# Fitting a minibinder to a greasy patch flanked by charges

How can a small protein cover exposed hydrophobic side chains while accommodating the charged ones beside them? That is the problem posed by this mostly helical site on the cellobiose-specific PTS system IIA component from Spiroplasma.

Target sequence: MKQINFEEISFGIITFAGMAKSNGIMAIKSAKEGKIREARNLITEAEQNLVEAEKTHMDVIQQEAQGVKHQIPVLFMHAEDQMMTSQMVVELAKEFIDLYEKLLAKKVID

Starting binder, 68 residues long: DEDDEDYTPRERAVLRSLDAAADRSDDALREVVDDVRRLFRLARRLGAAEFVLPDFQQIVAPLLRASQ

Nothing here is measured: both the structures and the effects on binding come from a predictive model. Each mutant is built on, and compared with, the best binder so far, called the template.

## 1. V36T/Q58E

Binder Val36 rests against target Leu99, and binder Gln58 hydrogen-bonds to target Lys32. What happens with V36T/Q58E?

The pair is predicted to boost binding and becomes the template. Thr36 keeps the Leu99 contact, while Glu58 forms a salt bridge with Lys32. That charge pairing is a likely reason, though neither mutation is tested alone.

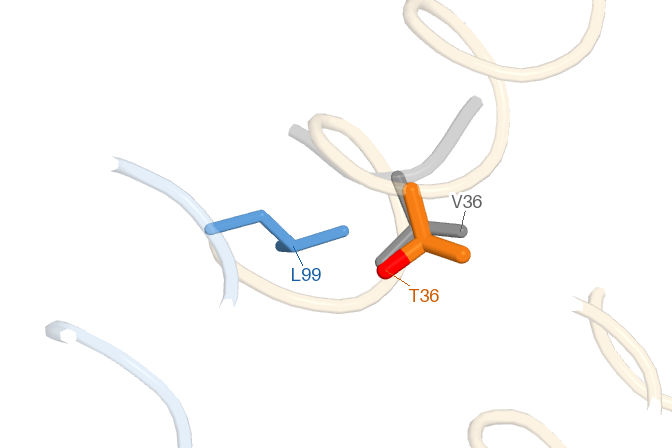
V36T beside target Leu99, with the old side chain in gray, the new in orange and the target in blue. Dashes in these pictures mark polar contacts in a single prediction; the text goes by what most predictions agree on, which may be fewer bonds.

## 2. D35Q/P62Y

Binder Asp35 forms a salt bridge with target Lys102, and binder Pro62 lies against the target's loop residues Val108 and Ile109. How does D35Q/P62Y fare?

It is predicted to diminish binding greatly, and no reliable pose emerges. The lost charge or the bulky ring could be responsible.

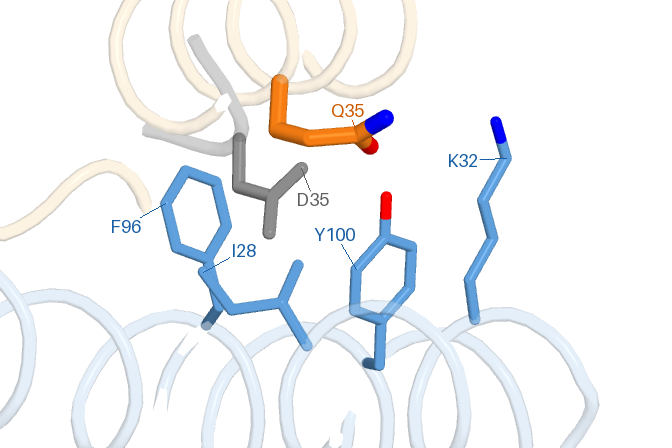
D35Q, with the old binder overlaid on the new pose, near target Ile28, Lys32, Phe96 and Tyr100.

## 3. L39P/D55E/A66G

Binder Leu39 touches target Glu95, Phe96 and Leu99. Binder Asp55 pairs with target Lys32 and meets Phe96, while binder Ala66 grazes target Val108. What follows from L39P/D55E/A66G?

Predicted binding falls steeply, leaving the binder's placement uncertain. Proline lacks the backbone hydrogen that helices rely on, and glycine adds flexibility, so both contacting helices may suffer.

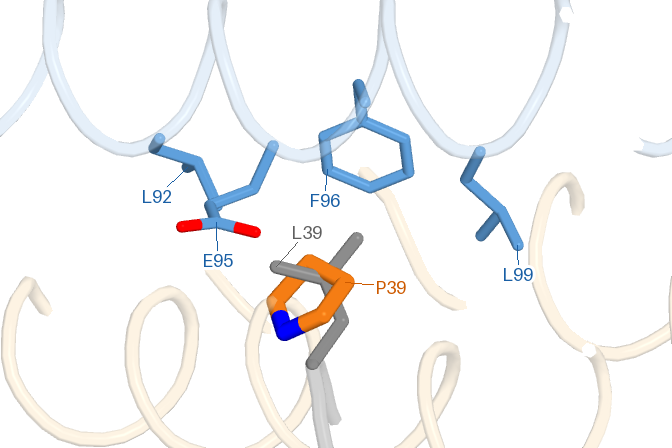
L39P with target Leu92, Glu95, Phe96 and Leu99.

## 4. V32L/L46M/P62A

What does V32L/L46M/P62A do, given that binder Val32 contacts target Leu103 and Lys106, Leu46 meets target Met88, and Pro62 sits against the target loop?

These mutations are predicted to boost binding, and all are carried forward. Leu32 adds target Lys102, Met46 adds target Leu92, and Ala62 keeps only target Val108. The longer side chains at 32 and 46 plausibly fill space better, although their contributions cannot be separated.

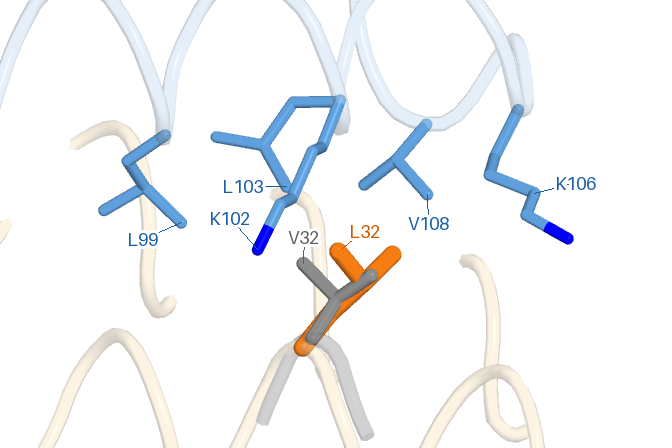
V32L among target Leu99, Lys102, Leu103, Lys106 and Val108.

## 5. L39I/A43L/D55I

Binder Leu39 and Asp55 both touch target Phe96, Asp55 also pairs with target Lys32, and binder Ala43 meets target Leu92. How does the site respond to L39I/A43L/D55I?

Binding is predicted to diminish sharply. Ile39 retains only target Leu99, Leu43 extends to Phe96, and Ile55 stays on Phe96 without a salt bridge. Crowding around that ring and the missing charge may outweigh the added hydrophobic surface.

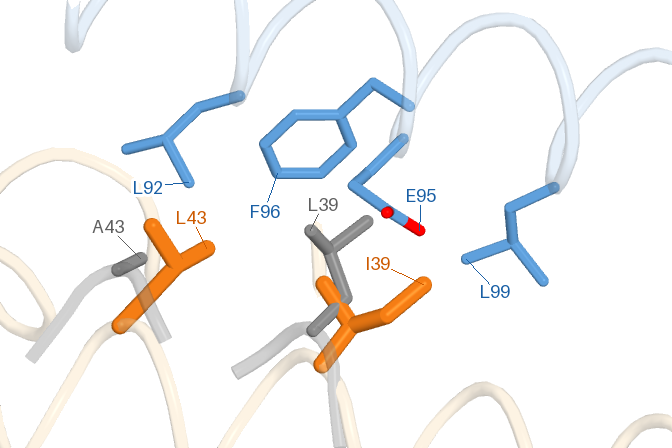
L39I and A43L facing target Leu92, Glu95, Phe96 and Leu99.

## 6. L32M/E58I/L63H

Binder Leu32 lies against target Lys102, Leu103 and Lys106, Glu58 pairs with target Lys32, and Leu63 touches target Val108. Where does L32M/E58I/L63H lead?

The result is a large predicted loss of binding, with no trustworthy pose to inspect. Isoleucine cannot form the salt bridge, and polar histidine may suit a valine neighbor poorly.

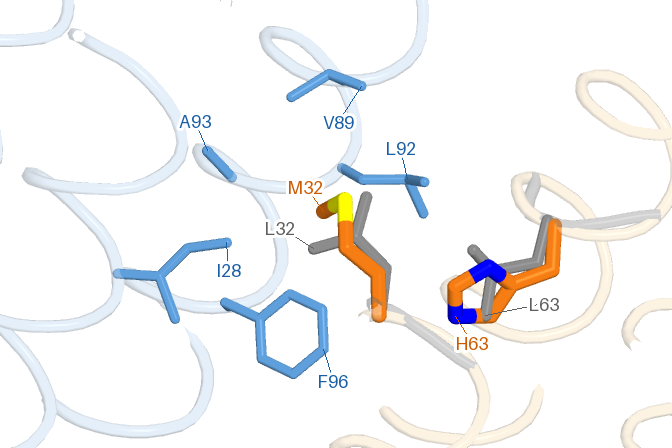
L32M and L63H, with the old binder overlaid on the new pose, near target Ile28, Val89, Leu92 and Phe96.

## 7. A28D/A43I/A62Y

Binder Ala28 brushes target Lys106, while Ala43 and Ala62 contact target Leu92 and Val108, respectively. What if A28D/A43I/A62Y enlarges all three?

This is predicted to diminish binding severely. Asp28 still hardly reaches Lys106, although Ile43 gains target Phe96 and Tyr62 gains target Ile109. As in mutant 5, binder Phe51 leaves target Ile25, suggesting that bulk at 43 shifts how the helices sit.

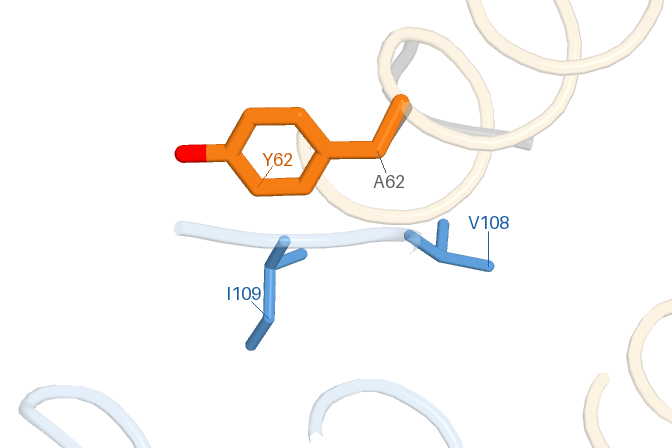
A62Y beside target Val108 and Ile109.

## 8. L39M/M46S/A66T

Binder Leu39 spans target Glu95, Phe96 and Leu99, Met46 covers target Met88 and Leu92, and Ala66 meets target Val108. What comes of L39M/M46S/A66T?

The mutant is predicted to diminish binding. Met39 keeps leucine's partners, but Ser46 only skims Met88, and Thr66 scarcely touches Val108. Lost hydrophobic coverage at 46 is a plausible cause.

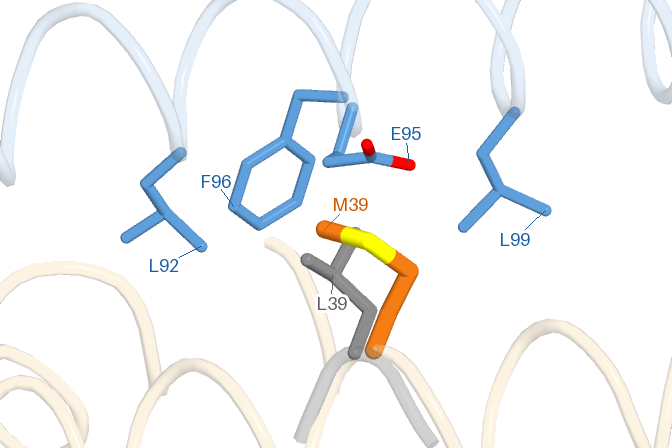
L39M with target Leu92, Glu95, Phe96 and Leu99.

## 9. R44Q/I59F/A62E

Binder Arg44 has no lasting target contact, Ile59 rests on target Tyr100 and Leu103, and Ala62 on target Val108. How does R44Q/I59F/A62E compare?

Predicted binding is essentially unchanged, so the template stays. Phe59 adds target Leu99, and Glu62 touches Leu103 and pairs with target Lys107. Meanwhile, binder Leu39 loses target Phe96 and Leu99, so gains and losses may cancel.

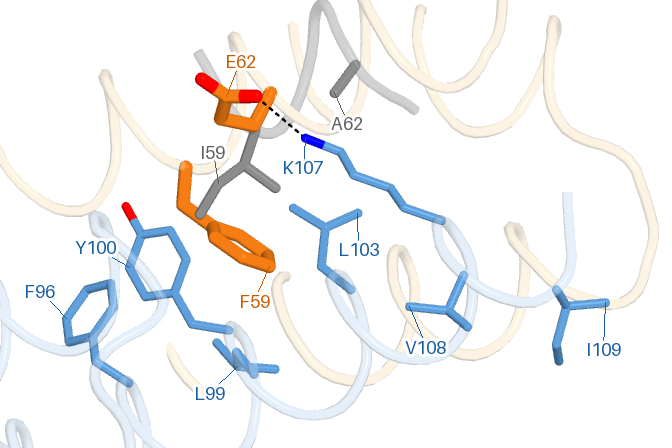
I59F and A62E with target Leu99, Tyr100, Leu103, Lys107 and Val108.

## 10. D19E/M46L/I59F

Binder Asp19 makes no persistent contact, Met46 covers target Met88 and Leu92, and Ile59 meets target Tyr100 and Leu103. What is the effect of D19E/M46L/I59F?

These mutations are predicted to diminish binding drastically, and the pose becomes unreliable. The contacts offer no explanation: Leu46 occurs in the starting binder and Phe59 in mutant 9, so context may matter.

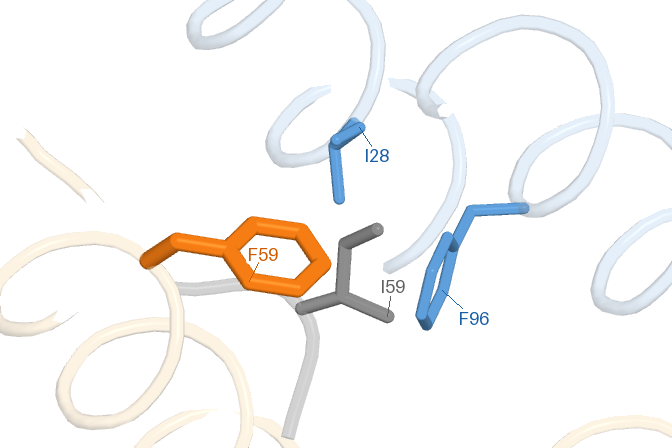
I59F, with the old binder overlaid on the new pose, near target Ile28 and Phe96.

## 11. D27P/F51L/S67A

Of binder Asp27, Phe51 and Ser67, only Phe51 steadily touches the target, at Ile25. What does D27P/F51L/S67A bring?

Predicted binding holds about level, and the template is retained. Leu51 merely grazes target Val89, suggesting that the Ile25 contact is dispensable. Proline may be tolerated at 27 because it lies outside the main contact surface.

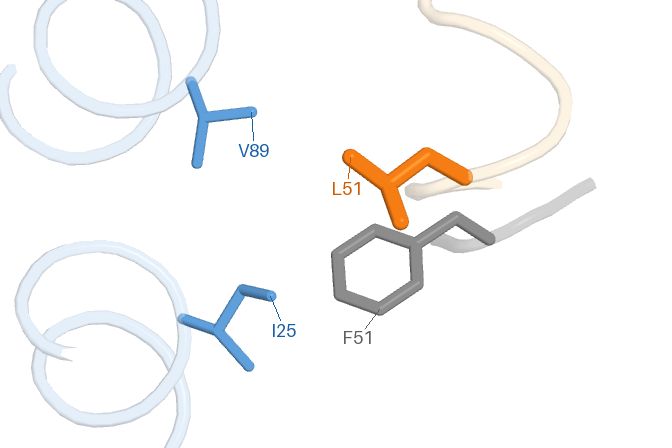
F51L with target Ile25 and Val89.

## 12. D55S/F56E

Binder Asp55 and Phe56 both lean on target Phe96, with Asp55 also bridging to target Lys32. How does D55S/F56E turn out?

A steep drop in binding is predicted, with no dependable pose. Placing a carboxylate against a hydrophobic ring is probably costly, and serine also gives up the salt bridge.

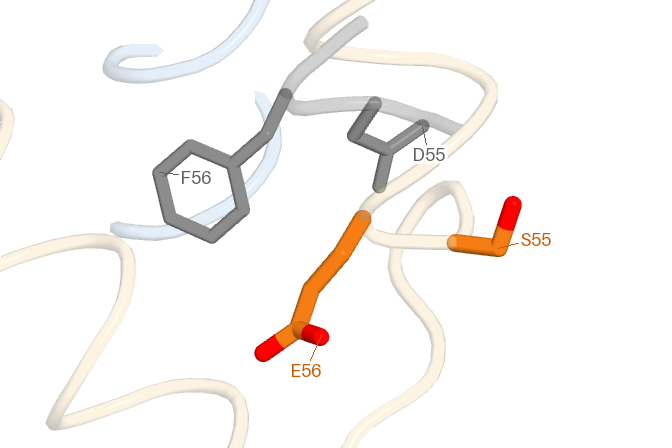
D55S and F56E, with the old binder overlaid on the new pose.

## 13. A28E/L42K/A48Q

Binder Ala28 and Ala48 just reach target Lys106 and Leu92, respectively, while binder Leu42 lies against target Glu95. What happens with A28E/L42K/A48Q?

The combination is predicted to boost binding and becomes the template. Glu28 forms a salt bridge with Lys106, Lys42 forms one with Glu95, and Gln48 settles against Leu92. Binder Asp55 also gains a hydrogen bond to target Tyr100. Complementary charges probably help, with glutamate spanning a gap that the shorter aspartate in mutant 7 does not.

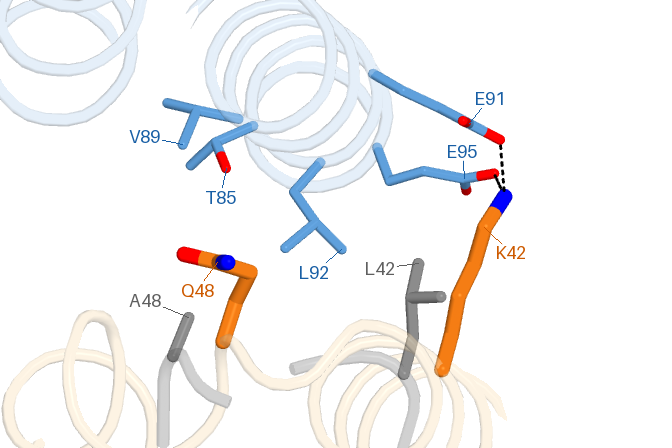
L42K and A48Q near target Thr85, Val89, Glu91, Leu92 and Glu95.

## 14. M46I/L63V/A66I

Binder Met46 touches target Met88 and Leu92, while Leu63 and Ala66 share target Val108. What does M46I/L63V/A66I do?

It is predicted to diminish binding. Ile46 and Ile66 keep the same partners, but the shorter Val63 nearly loses Val108. All three new side chains also branch near the backbone, which may make the helices less stable.

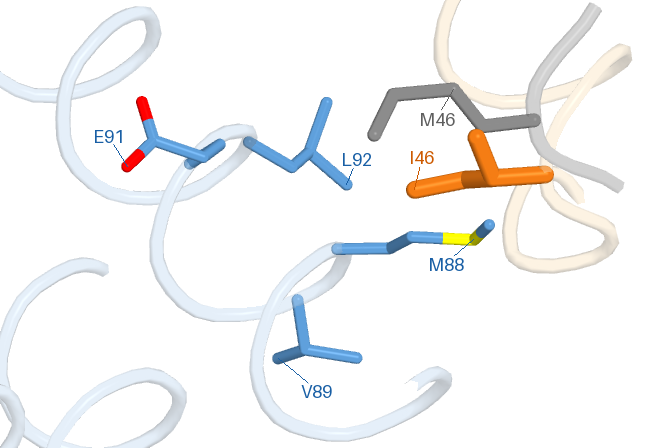
M46I beside target Met88, Val89, Glu91 and Leu92.

## 15. L32D/K42R/I59Y

Binder Leu32 contacts target Lys102, Leu103 and Lys106, Lys42 pairs with target Glu95, and Ile59 meets target Tyr100 and Leu103. How does L32D/K42R/I59Y fare?

Binding is predicted to diminish greatly. Arg42 preserves the salt bridge and Tyr59 hydrogen-bonds to the backbone of target Leu99, but Asp32 makes only glancing contacts, and binder Glu28 loses its bridge to Lys106. Position 32 may need to pack against the lysines' hydrocarbon stems more than to match their charge.

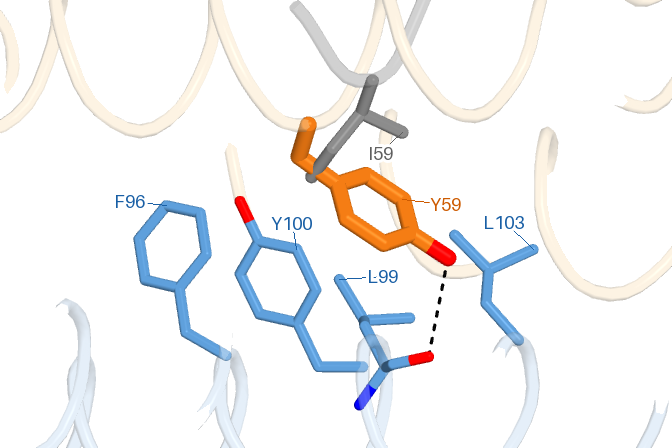
I59Y among target Phe96, Leu99, Tyr100 and Leu103.

## 16. L29F/L32Y/M46K

Binder Leu29 brushes target Val108, Leu32 sits by target Leu103 and its neighboring lysines, and Met46 covers target Met88 and Leu92. What follows from L29F/L32Y/M46K?

This mutant is predicted to diminish binding, and it docks differently. Phe29 meets target Val89 and Leu92, Tyr32 meets target Ile28, Leu92 and Phe96, and Lys46 moves to target Val108. The new rings may favor a rival arrangement on the hydrophobic patch.

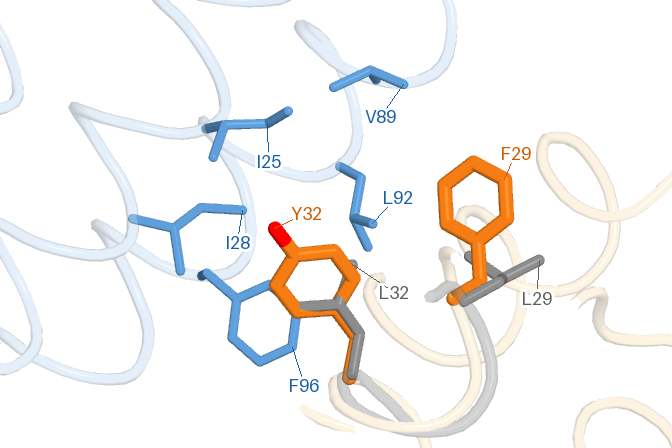
L32Y and L29F, with the old binder overlaid on the new pose, near target Ile25, Ile28, Val89, Leu92 and Phe96.

## What this target asks of a binder

The best design is mutant 13, which combines V36T/Q58E, V32L/L46M/P62A and A28E/L42K/A48Q. It is predicted to bind far better than the start, with a confidently modelled interface.

Final sequence: DEDDEDYTPRERAVLRSLDAAADRSDDELRELVDDTRRLFRKARRMGQAEFVLPDFQEIVAALLRASQ

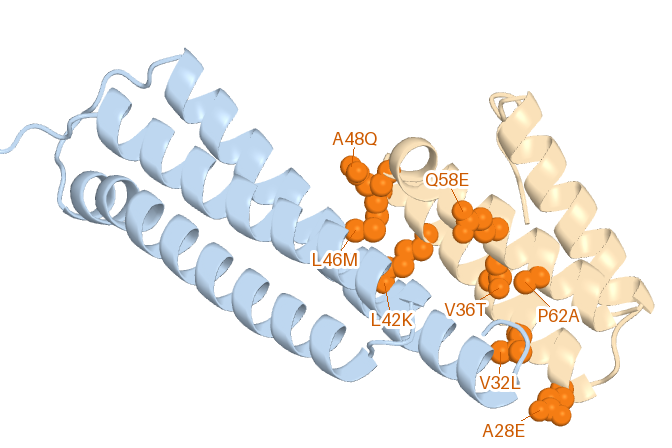
The final complex, with the target in pale blue, the binder in pale orange and side chains that differ from the start as orange spheres.

The predictions favor a hydrophobic center, with binder Leu39, Val52 and Phe56 around target Phe96, and binder Ile59 on target Tyr100 and Leu103. Nearby, they favor leucines at binder positions 32 and 63, methionine at 46 and a small residue at 43.

Around that center, they favor complementary charges: binder Glu28, Asp35 and Glu58 pair with target Lys106, Lys102 and Lys32, respectively, and binder Arg38 and Lys42 with target Glu95. Binder Asp55 supplies a hydrogen bond to target Tyr100.

Because the mutations come in groups, individual preferences remain inferences. Still, the predictions argue against replacing the binder's Leu39 or Asp55, adding bulk at 43 or tyrosine at 62, and placing charged or small polar side chains at 32, 46 or 56.